# A helical minibinder on CheW

The starting design was a 74-residue minibinder that lay against CheW, a chemotaxis protein from Oceanospirillaceae, using its second and fourth helices.

Target sequence: MKWITFCVEDEDYCHQVSSVKEVLRYEEPVPVPGAPDFVAGIINVRGEVMVVLDTRIIMGLPPFQMTDASRIICLELPEGNFGLLVDSVSEMIDFEDSQLDQGAQPTITGSSMMIKGTYKDEKGLKIAIDVDTFVANYIEERQAALA

Starting binder sequence: MDDDDYFRFDDDDDENEALRRFVSENSDEFERLFRAARSGSPSAIELIRSLAKKNTFFGMYLFAALILLILFSR

Predicted starting complex, target first:
Amino acid sequence: MKWITFCVEDEDYCHQVSSVKEVLRYEEPVPVPGAPDFVAGIINVRGEVMVVLDTRIIMGLPPFQMTDASRIICLELPEGNFGLLVDSVSEMIDFEDSQLDQGAQPTITGSSMMIKGTYKDEKGLKIAIDVDTFVANYIEERQAALA
Amino acid sequence: MDDDDYFRFDDDDDENEALRRFVSENSDEFERLFRAARSGSPSAIELIRSLAKKNTFFGMYLFAALILLILFSR
């Protein structure tokens, strides 16, 4: 299966391409006053709205600082269109889920279920993430609380 | 109730940028509107519906923002 690789801060990440619709140049999102801090805002892409997520905040990293390399990885999820703010996007790589090292348990908060494991190749270590699961779990937890 | 003749966006320009500037300049008003709508205020919900009917891009933003806040609320 194919994975898109990207950088946030000084760490390499990857996400399955299957839900990736496209990669856009950074565009400043329309803020949503009152939204959680990891929501950067909403943008309209060719008549469709997309919720932009601040990957740095989700991962507990220093605040995002835009450069010419900044990108939005657009994901088409069952819950809607979501964009990941990332510092840069690099290559696509091929590997199977079975090649992920899951020995390190997630040590960051239980509300952040993003990390699937790690993959190491000749170019280094990459942190595989699952935004689908993060969004689905976050929504489920909030819907239960509103009941 | 706002007058829709005073509230428009330029279709030929970057609609995201125009909307971003408008929301940013009125951030407190939008926060109060969304908070009231999330709390079930009929007048806030009706205002959002009225604004959404008058301008397609603004309506898409308002509806997406409200759904987002309901689902992701703190």
């Amino acid at each position: 299966m194919k994975w898109i690789t990207f950088c946030v801060e000084d760490e390499d990440y990857c996400h399955q391409v299957s839900s990736v619709k496209e990669v856009l140049r950074y565009e400043e999102p329309v803020p949503v006053p009152g939204a959680p801090d990891f929501v950067a805002g909403i943008i309209n892409v060719r008549g469709e709205v997309m919720v932009v997520l601040d990957t740095r905040i989700i991962m507990g990293l220093p605040p995002f600082q835009m450069t010419d390399a900044s990108r939005i990885i657009c994901l088409e999820l069952p819950e809607g269109n979501f964009g990941l703010l990332v510092d840069s996007v690099s290559e696509m790589i091929d590997f199977e889920d079975s090649q992920l090292d899951q020995g390190a348990q997630p040590t960051i908060t239980g509300s952040s279920m993003m990390i699937k494991g790690t993959y190491k190749d000749e170019k280094g270590l990459k942190i595989a993430i699952d935004v689908d699961t993060f969004v689905a779990n976050y929504i489920e937890e909030r819907q239960a609380a509103l009941a | 109730m706002d007058d829709d003749d005073y509230f428009r966006f330029d279709d030929d320009d970057d609609e995201n940028e125009a909307l971003r500037r408008f929301v940013s300049e009125n951030s407190d008003e939008f926060e109060r509107l969304f908070r009231a709508a999330r709390s079930g205020s009929p007048s806030a919900i009706e205002l959002i519906r009225s604004l959404a009917k008058k301008n397609t891009f603004f309506g898409m933003y308002l509806f997406a923002a409200l759904i987002l806040l309901i689902l992701f609320s703190r």

Helix 2 followed a target loop from Glu27 to Pro33. Helix 4 covered that loop's Val32 and neighboring strands, ending beside the target's Tyr138 and Ile139. All structures and changes in binding were computed, not measured. Each mutant was built on, and compared with, the best design so far, called the template.

## The binder's tail and helical framework

With lysine in place of Phe72 and alanine in place of Ser73, the binder was predicted to bind far more loosely. No reliable pose emerged. Phe72 had nestled among the target's Pro36, Phe38, Phe82, Val135, Tyr138 and Ile139, a greasy site probably ill suited to a charge, although Ala73 may have contributed.

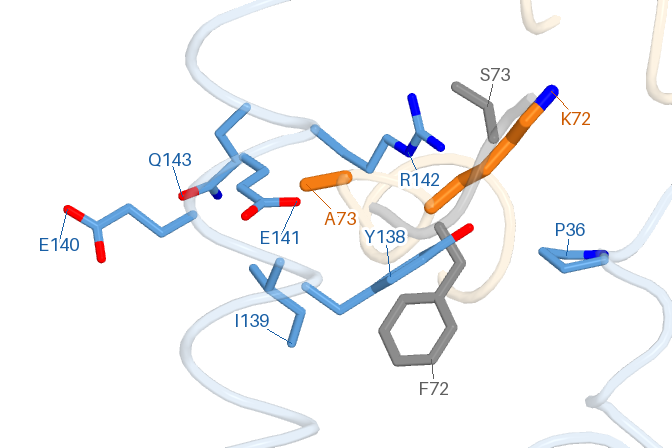
Lys72 and Ala73 overlaid on the template's pose near target Pro36, Tyr138 and Ile139, with old side chains gray, new ones orange and target residues blue. Each close-up shows one of several predicted models, with close polar atoms joined by dashes; the discussion ignores those that don't recur across predictions.

Under glycine in place of Ala65 and leucine in place of Arg74, predicted affinity fell sharply. The pose became uncertain. Ala65 had touched the target's Val32, while Arg74 had no steady partner. Glycine removes a methyl group and loosens helices, making it the likelier cause.

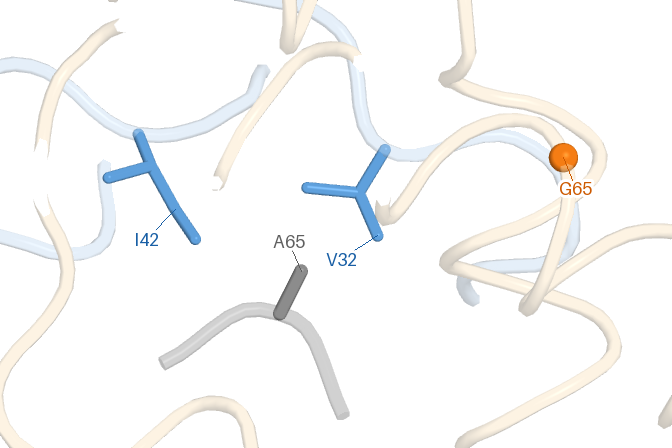
Gly65 overlaid on the template's pose beside target Val32 and Ile42.

The mutant with glycine in place of Ala37 looked like a much worse binder in the model. Neither residue held a target contact, yet the binder shifted and its Arg20 lost a salt bridge to the target's Glu28. A more flexible helix 2 may have been responsible.

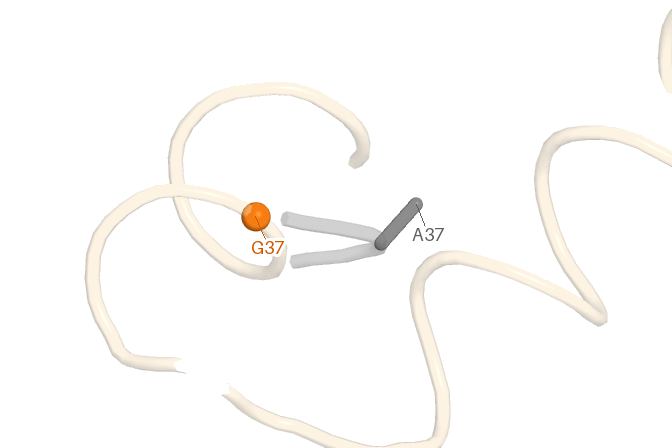
Glycine in place of Ala37, with the old binder overlaid on the new pose.

## Nonpolar side chains along the target loop

Given isoleucine in place of Leu69 and leucine in place of Phe72, the binder was predicted to be an essentially unchanged partner. Ile69 kept the contacts with the target's Val32, Gly34 and Ala35. Leu72 no longer reached Phe38, Phe82 or Val135 but still met Pro36, Tyr138 and Ile139, which apparently sufficed. The template was retained.

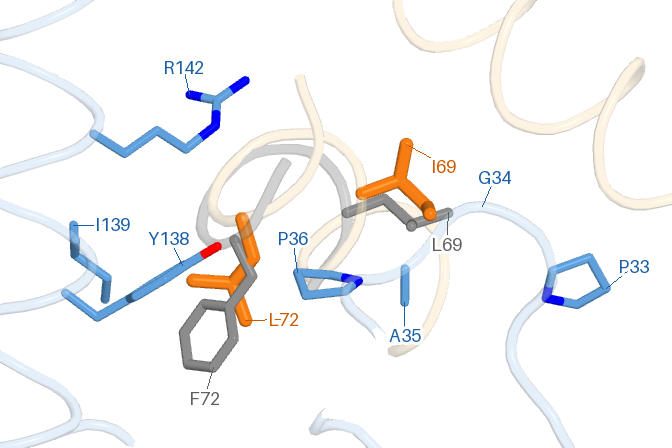
Ile69 and Leu72 with target Gly34, Ala35, Pro36, Tyr138 and Ile139.

With tryptophan in place of both Val23 and Phe72, computed binding was far inferior to the template's. No dependable pose was found. Val23 had fitted against the target's Val30, Pro31 and Pro33, and either that site or the one around Phe72 may have lacked room for a double ring.

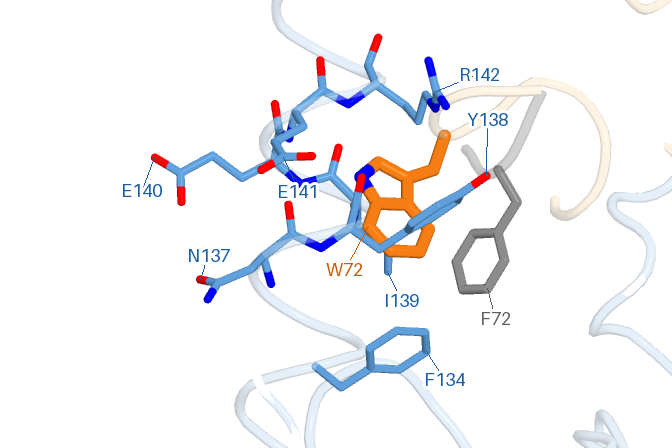
Trp72 overlaid on the template's pose near target Tyr138, Ile139 and Arg142.

Isoleucine in place of Val23 was predicted to be affinity-neutral. It touched the same target residues as valine, so the extra carbon seemed to fit without adding anything, and it was not kept.

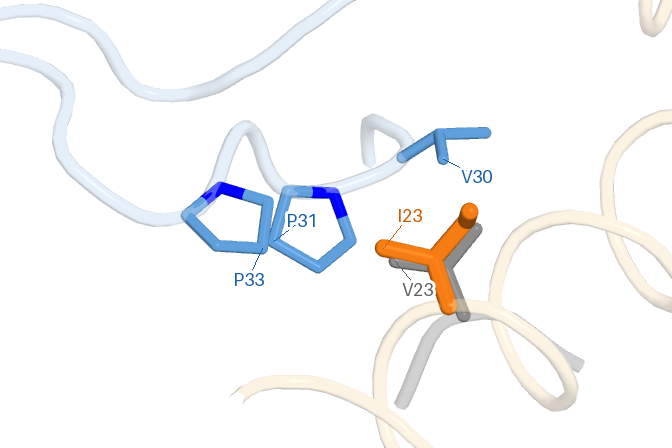
Ile23 against target Val30, Pro31 and Pro33.

With isoleucine in place of Leu19, the binder was predicted to bind more tightly. Both isomers rested on the target's Val30, and the only new contact was a distant one, from binder Arg74 to target Arg142. Branching nearer the backbone may have improved the fit, but the contacts did not show why. This mutant became the template.

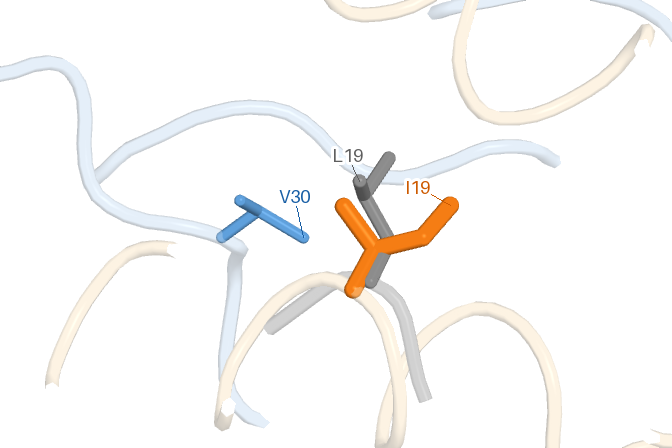
Ile19 against target Val30.

## Helix 4 and the residues around it

Under arginine in place of Leu68, modelled affinity dropped steeply. The complex had no trustworthy pose. Leucine had sat among the target's Val32, Val39 and Val51, where a charged group would probably lose its water and find no partner.

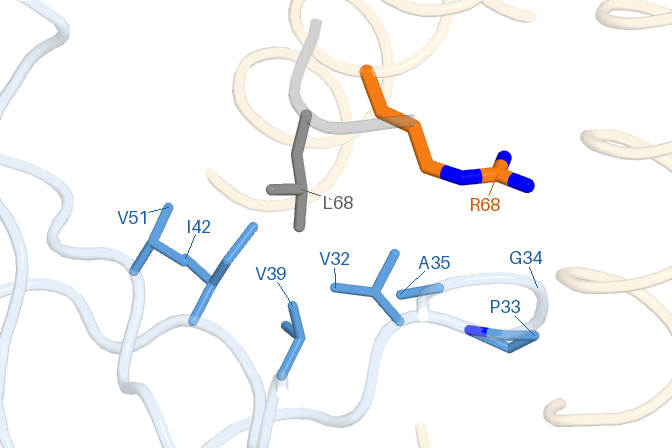
Arg68 overlaid on the template's pose near target Val32, Val39 and Val51.

The mutant combining arginine in place of Leu68 with alanine in place of Ser73 looked far weaker in the prediction. Its pose was also unresolved. Alanine could not supply the side-chain hydrogen bond that Ser73 now made to the backbone of target Gly34, but Arg68 alone had been enough for such a loss.

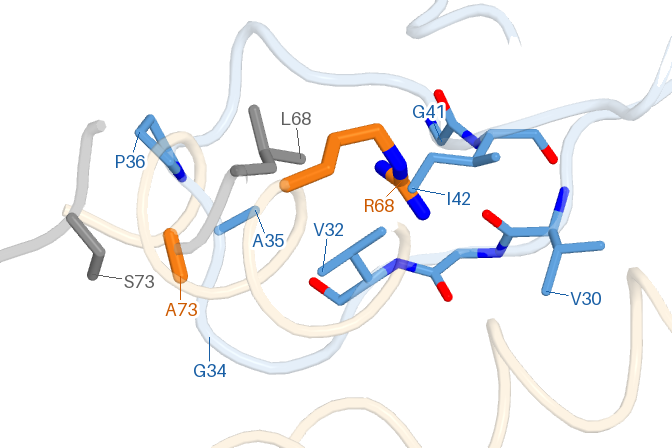
Arg68 and Ala73 overlaid on the template's pose near target Val32, Gly34 and Pro36.

Given methionine in place of Phe34 and leucine in place of Phe58, the binder was expected to be a much looser partner. Its Phe34 had only grazed the target's Pro33, and neither new residue made a steady contact. Other contacts rearranged along the target loop, so altered packing within the binder was a possible cause.

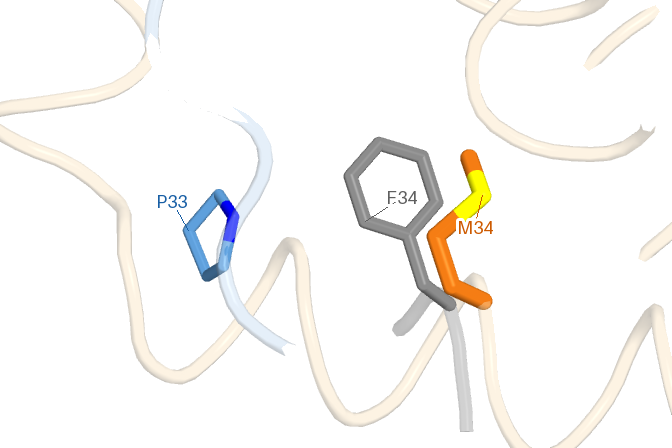
Methionine in place of binder Phe34, near target Pro33.

With leucine in place of Ile19 and proline in place of Tyr61, predicted binding was greatly inferior. No convincing pose remained. Leu19 merely restored the starting residue, which pointed to the proline. Tyr61 had lain on the target's Val30 and Ile42 and hydrogen-bonded to the Pro31 backbone, and proline would both remove that ring and disturb the helix.

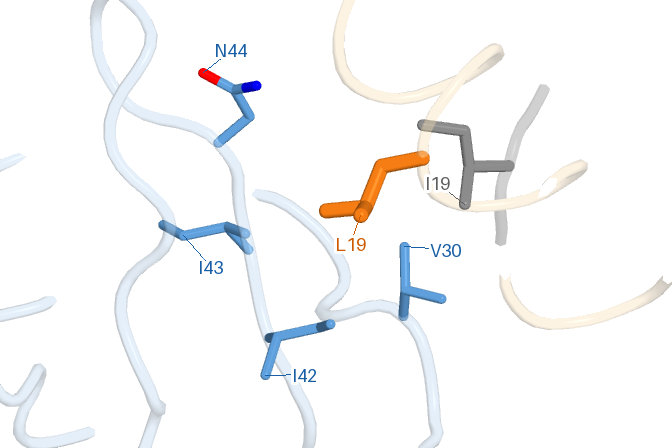
Leucine in place of Ile19, near target Val30, Ile42 and Ile43.

## The polar rim and the aromatic contacts

Glutamate in place of Arg20, with aspartate in place of Glu31, was computed to be strongly affinity-reducing. The binder could not be placed reliably. Arg20 had paired with the target's Glu28, so reversing its charge probably turned attraction into repulsion. Shortening Glu31, which had touched target Pro33 and Gly34, may also have mattered.

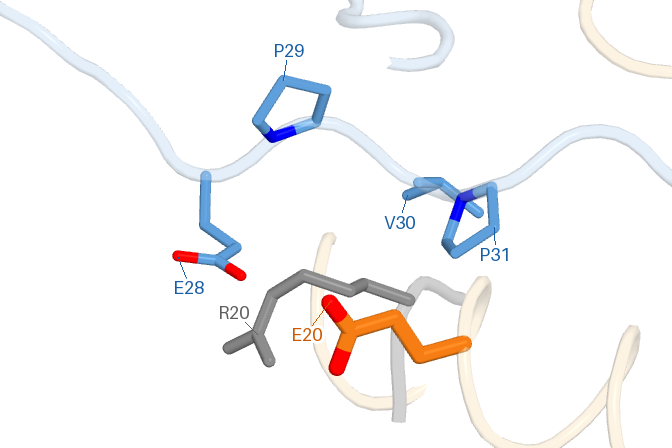
Glutamate in place of Arg20, beside target Glu28, Pro29 and Val30.

With asparagine in place of Asp12 and leucine in place of Phe58, the binder was predicted to hold the target more tightly. Neither position had a steady target contact before or after, leaving the gain unexplained, though one less negative charge might suit an acidic target. Both mutations joined the template. The result also made Met34 the likelier cause of the earlier loss involving Leu58.

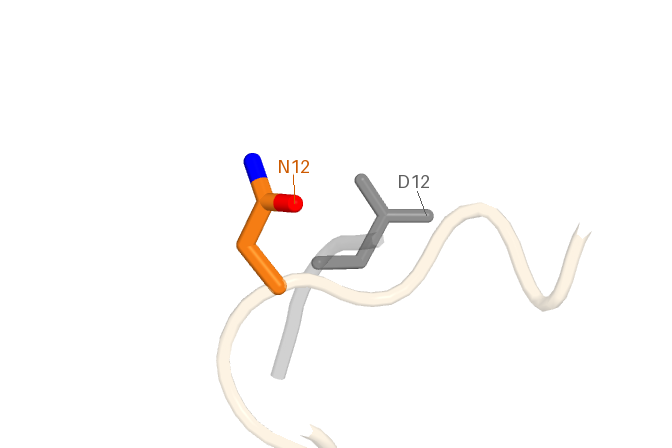
Asparagine in place of the binder's Asp12.

Under leucine in place of Glu31, predicted affinity held steady. Leucine kept the contact with the target's Pro33 and gave up Gly34, suggesting that this position did not need a charge. Glu31 stayed in the template.

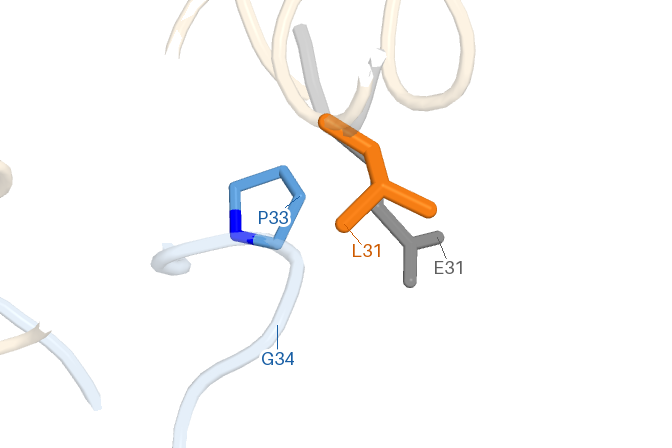
Binder Leu31 beside target Pro33 and Gly34.

The mutant with proline in place of Tyr61 and isoleucine in place of Leu69 was modelled as a far poorer binder. It had no credible pose. Ile69 had been tolerated alongside Leu72, so suspicion again fell on proline replacing the ring that covered the target's Val30, Val32 and Ile42.

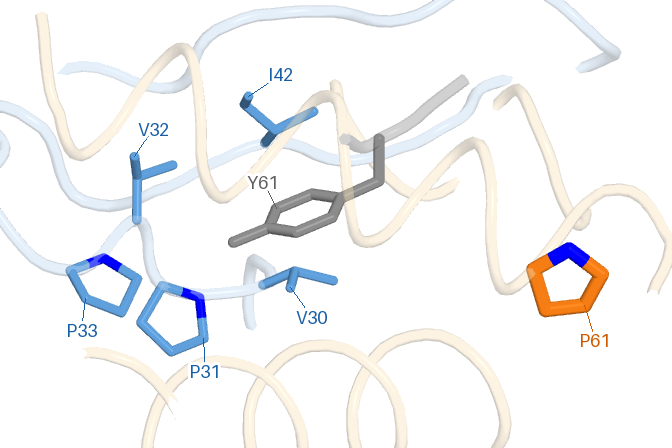
Pro61 overlaid on the template's pose near target Val30, Pro31, Val32 and Ile42.

Given histidine in place of Asn16 and leucine in place of Phe72, the binder was predicted to be a looser partner. His16 kept a hydrogen bond to the target's Glu27 but traded the Asn44 backbone for that of Glu28. Leu72 lost target Phe82 and Val135, and binder Leu71 left Ile139. The earlier neutral Leu72 mutant had similar losses, which implicated histidine without isolating it.

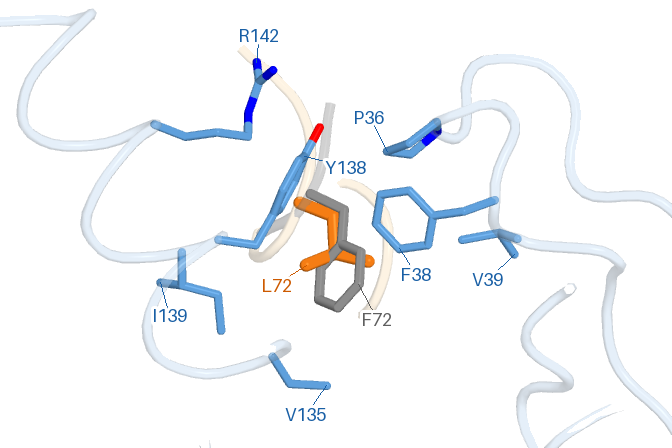
Leu72 among target Pro36, Phe38, Tyr138 and Ile139.

With tyrosine in place of Phe72, computed binding was markedly inferior. The ring now touched only the target's Gly34 and Pro36, having left Phe38, Phe82 and the target helix. The nonpolar site apparently could not accommodate the added hydroxyl.

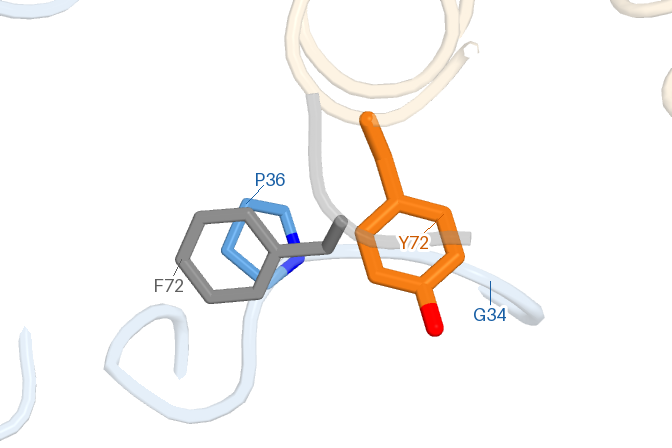
Tyr72 near target Gly34 and Pro36, with the old binder overlaid on the new pose.

## What CheW wants from a binder

The best design carried Asn12, Ile19 and Leu58. It had a confidently modelled interface and was predicted to bind better than the starting design.

Final binder sequence: MDDDDYFRFDDNDDENEAIRRFVSENSDEFERLFRAARSGSPSAIELIRSLAKKNTFLGMYLFAALILLILFSR

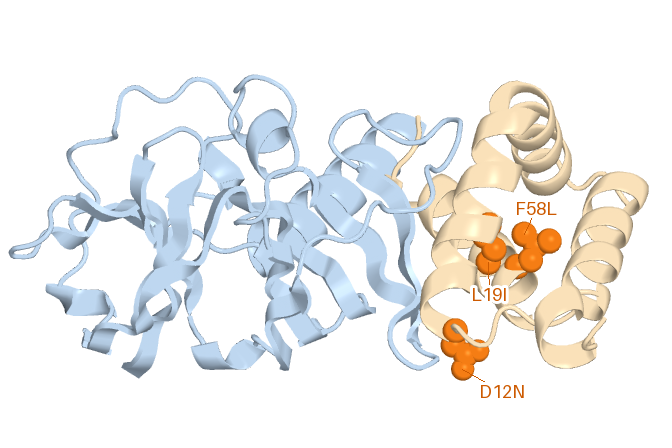
The final complex, with the target pale blue, the binder pale orange and side chains that differ from the start as orange spheres.

The predictions favored a nonpolar core on helix 4: Tyr61 over the target's Val30, Val32 and Ile42, Leu68 against Val32 and Val51, and Phe72 between Pro36 and the target helix. Leucine at 72 with isoleucine at 69 was also acceptable. On helix 2, they favored isoleucine over leucine at 19 and accepted valine or isoleucine at 23. At the rim, they supported keeping Asn16 for hydrogen bonding and Arg20 opposite the target's Glu28, though neither was changed alone.

The clearest things to avoid were arginine at 68, tyrosine at 72 and glycine at 37. Paired mutations also argued against proline at 61, glycine at 65, methionine at 34, lysine at 72, glutamate at 20 and tryptophan at 23 or 72. Positions away from the target deserved attention too, since they moved predicted binding in both directions.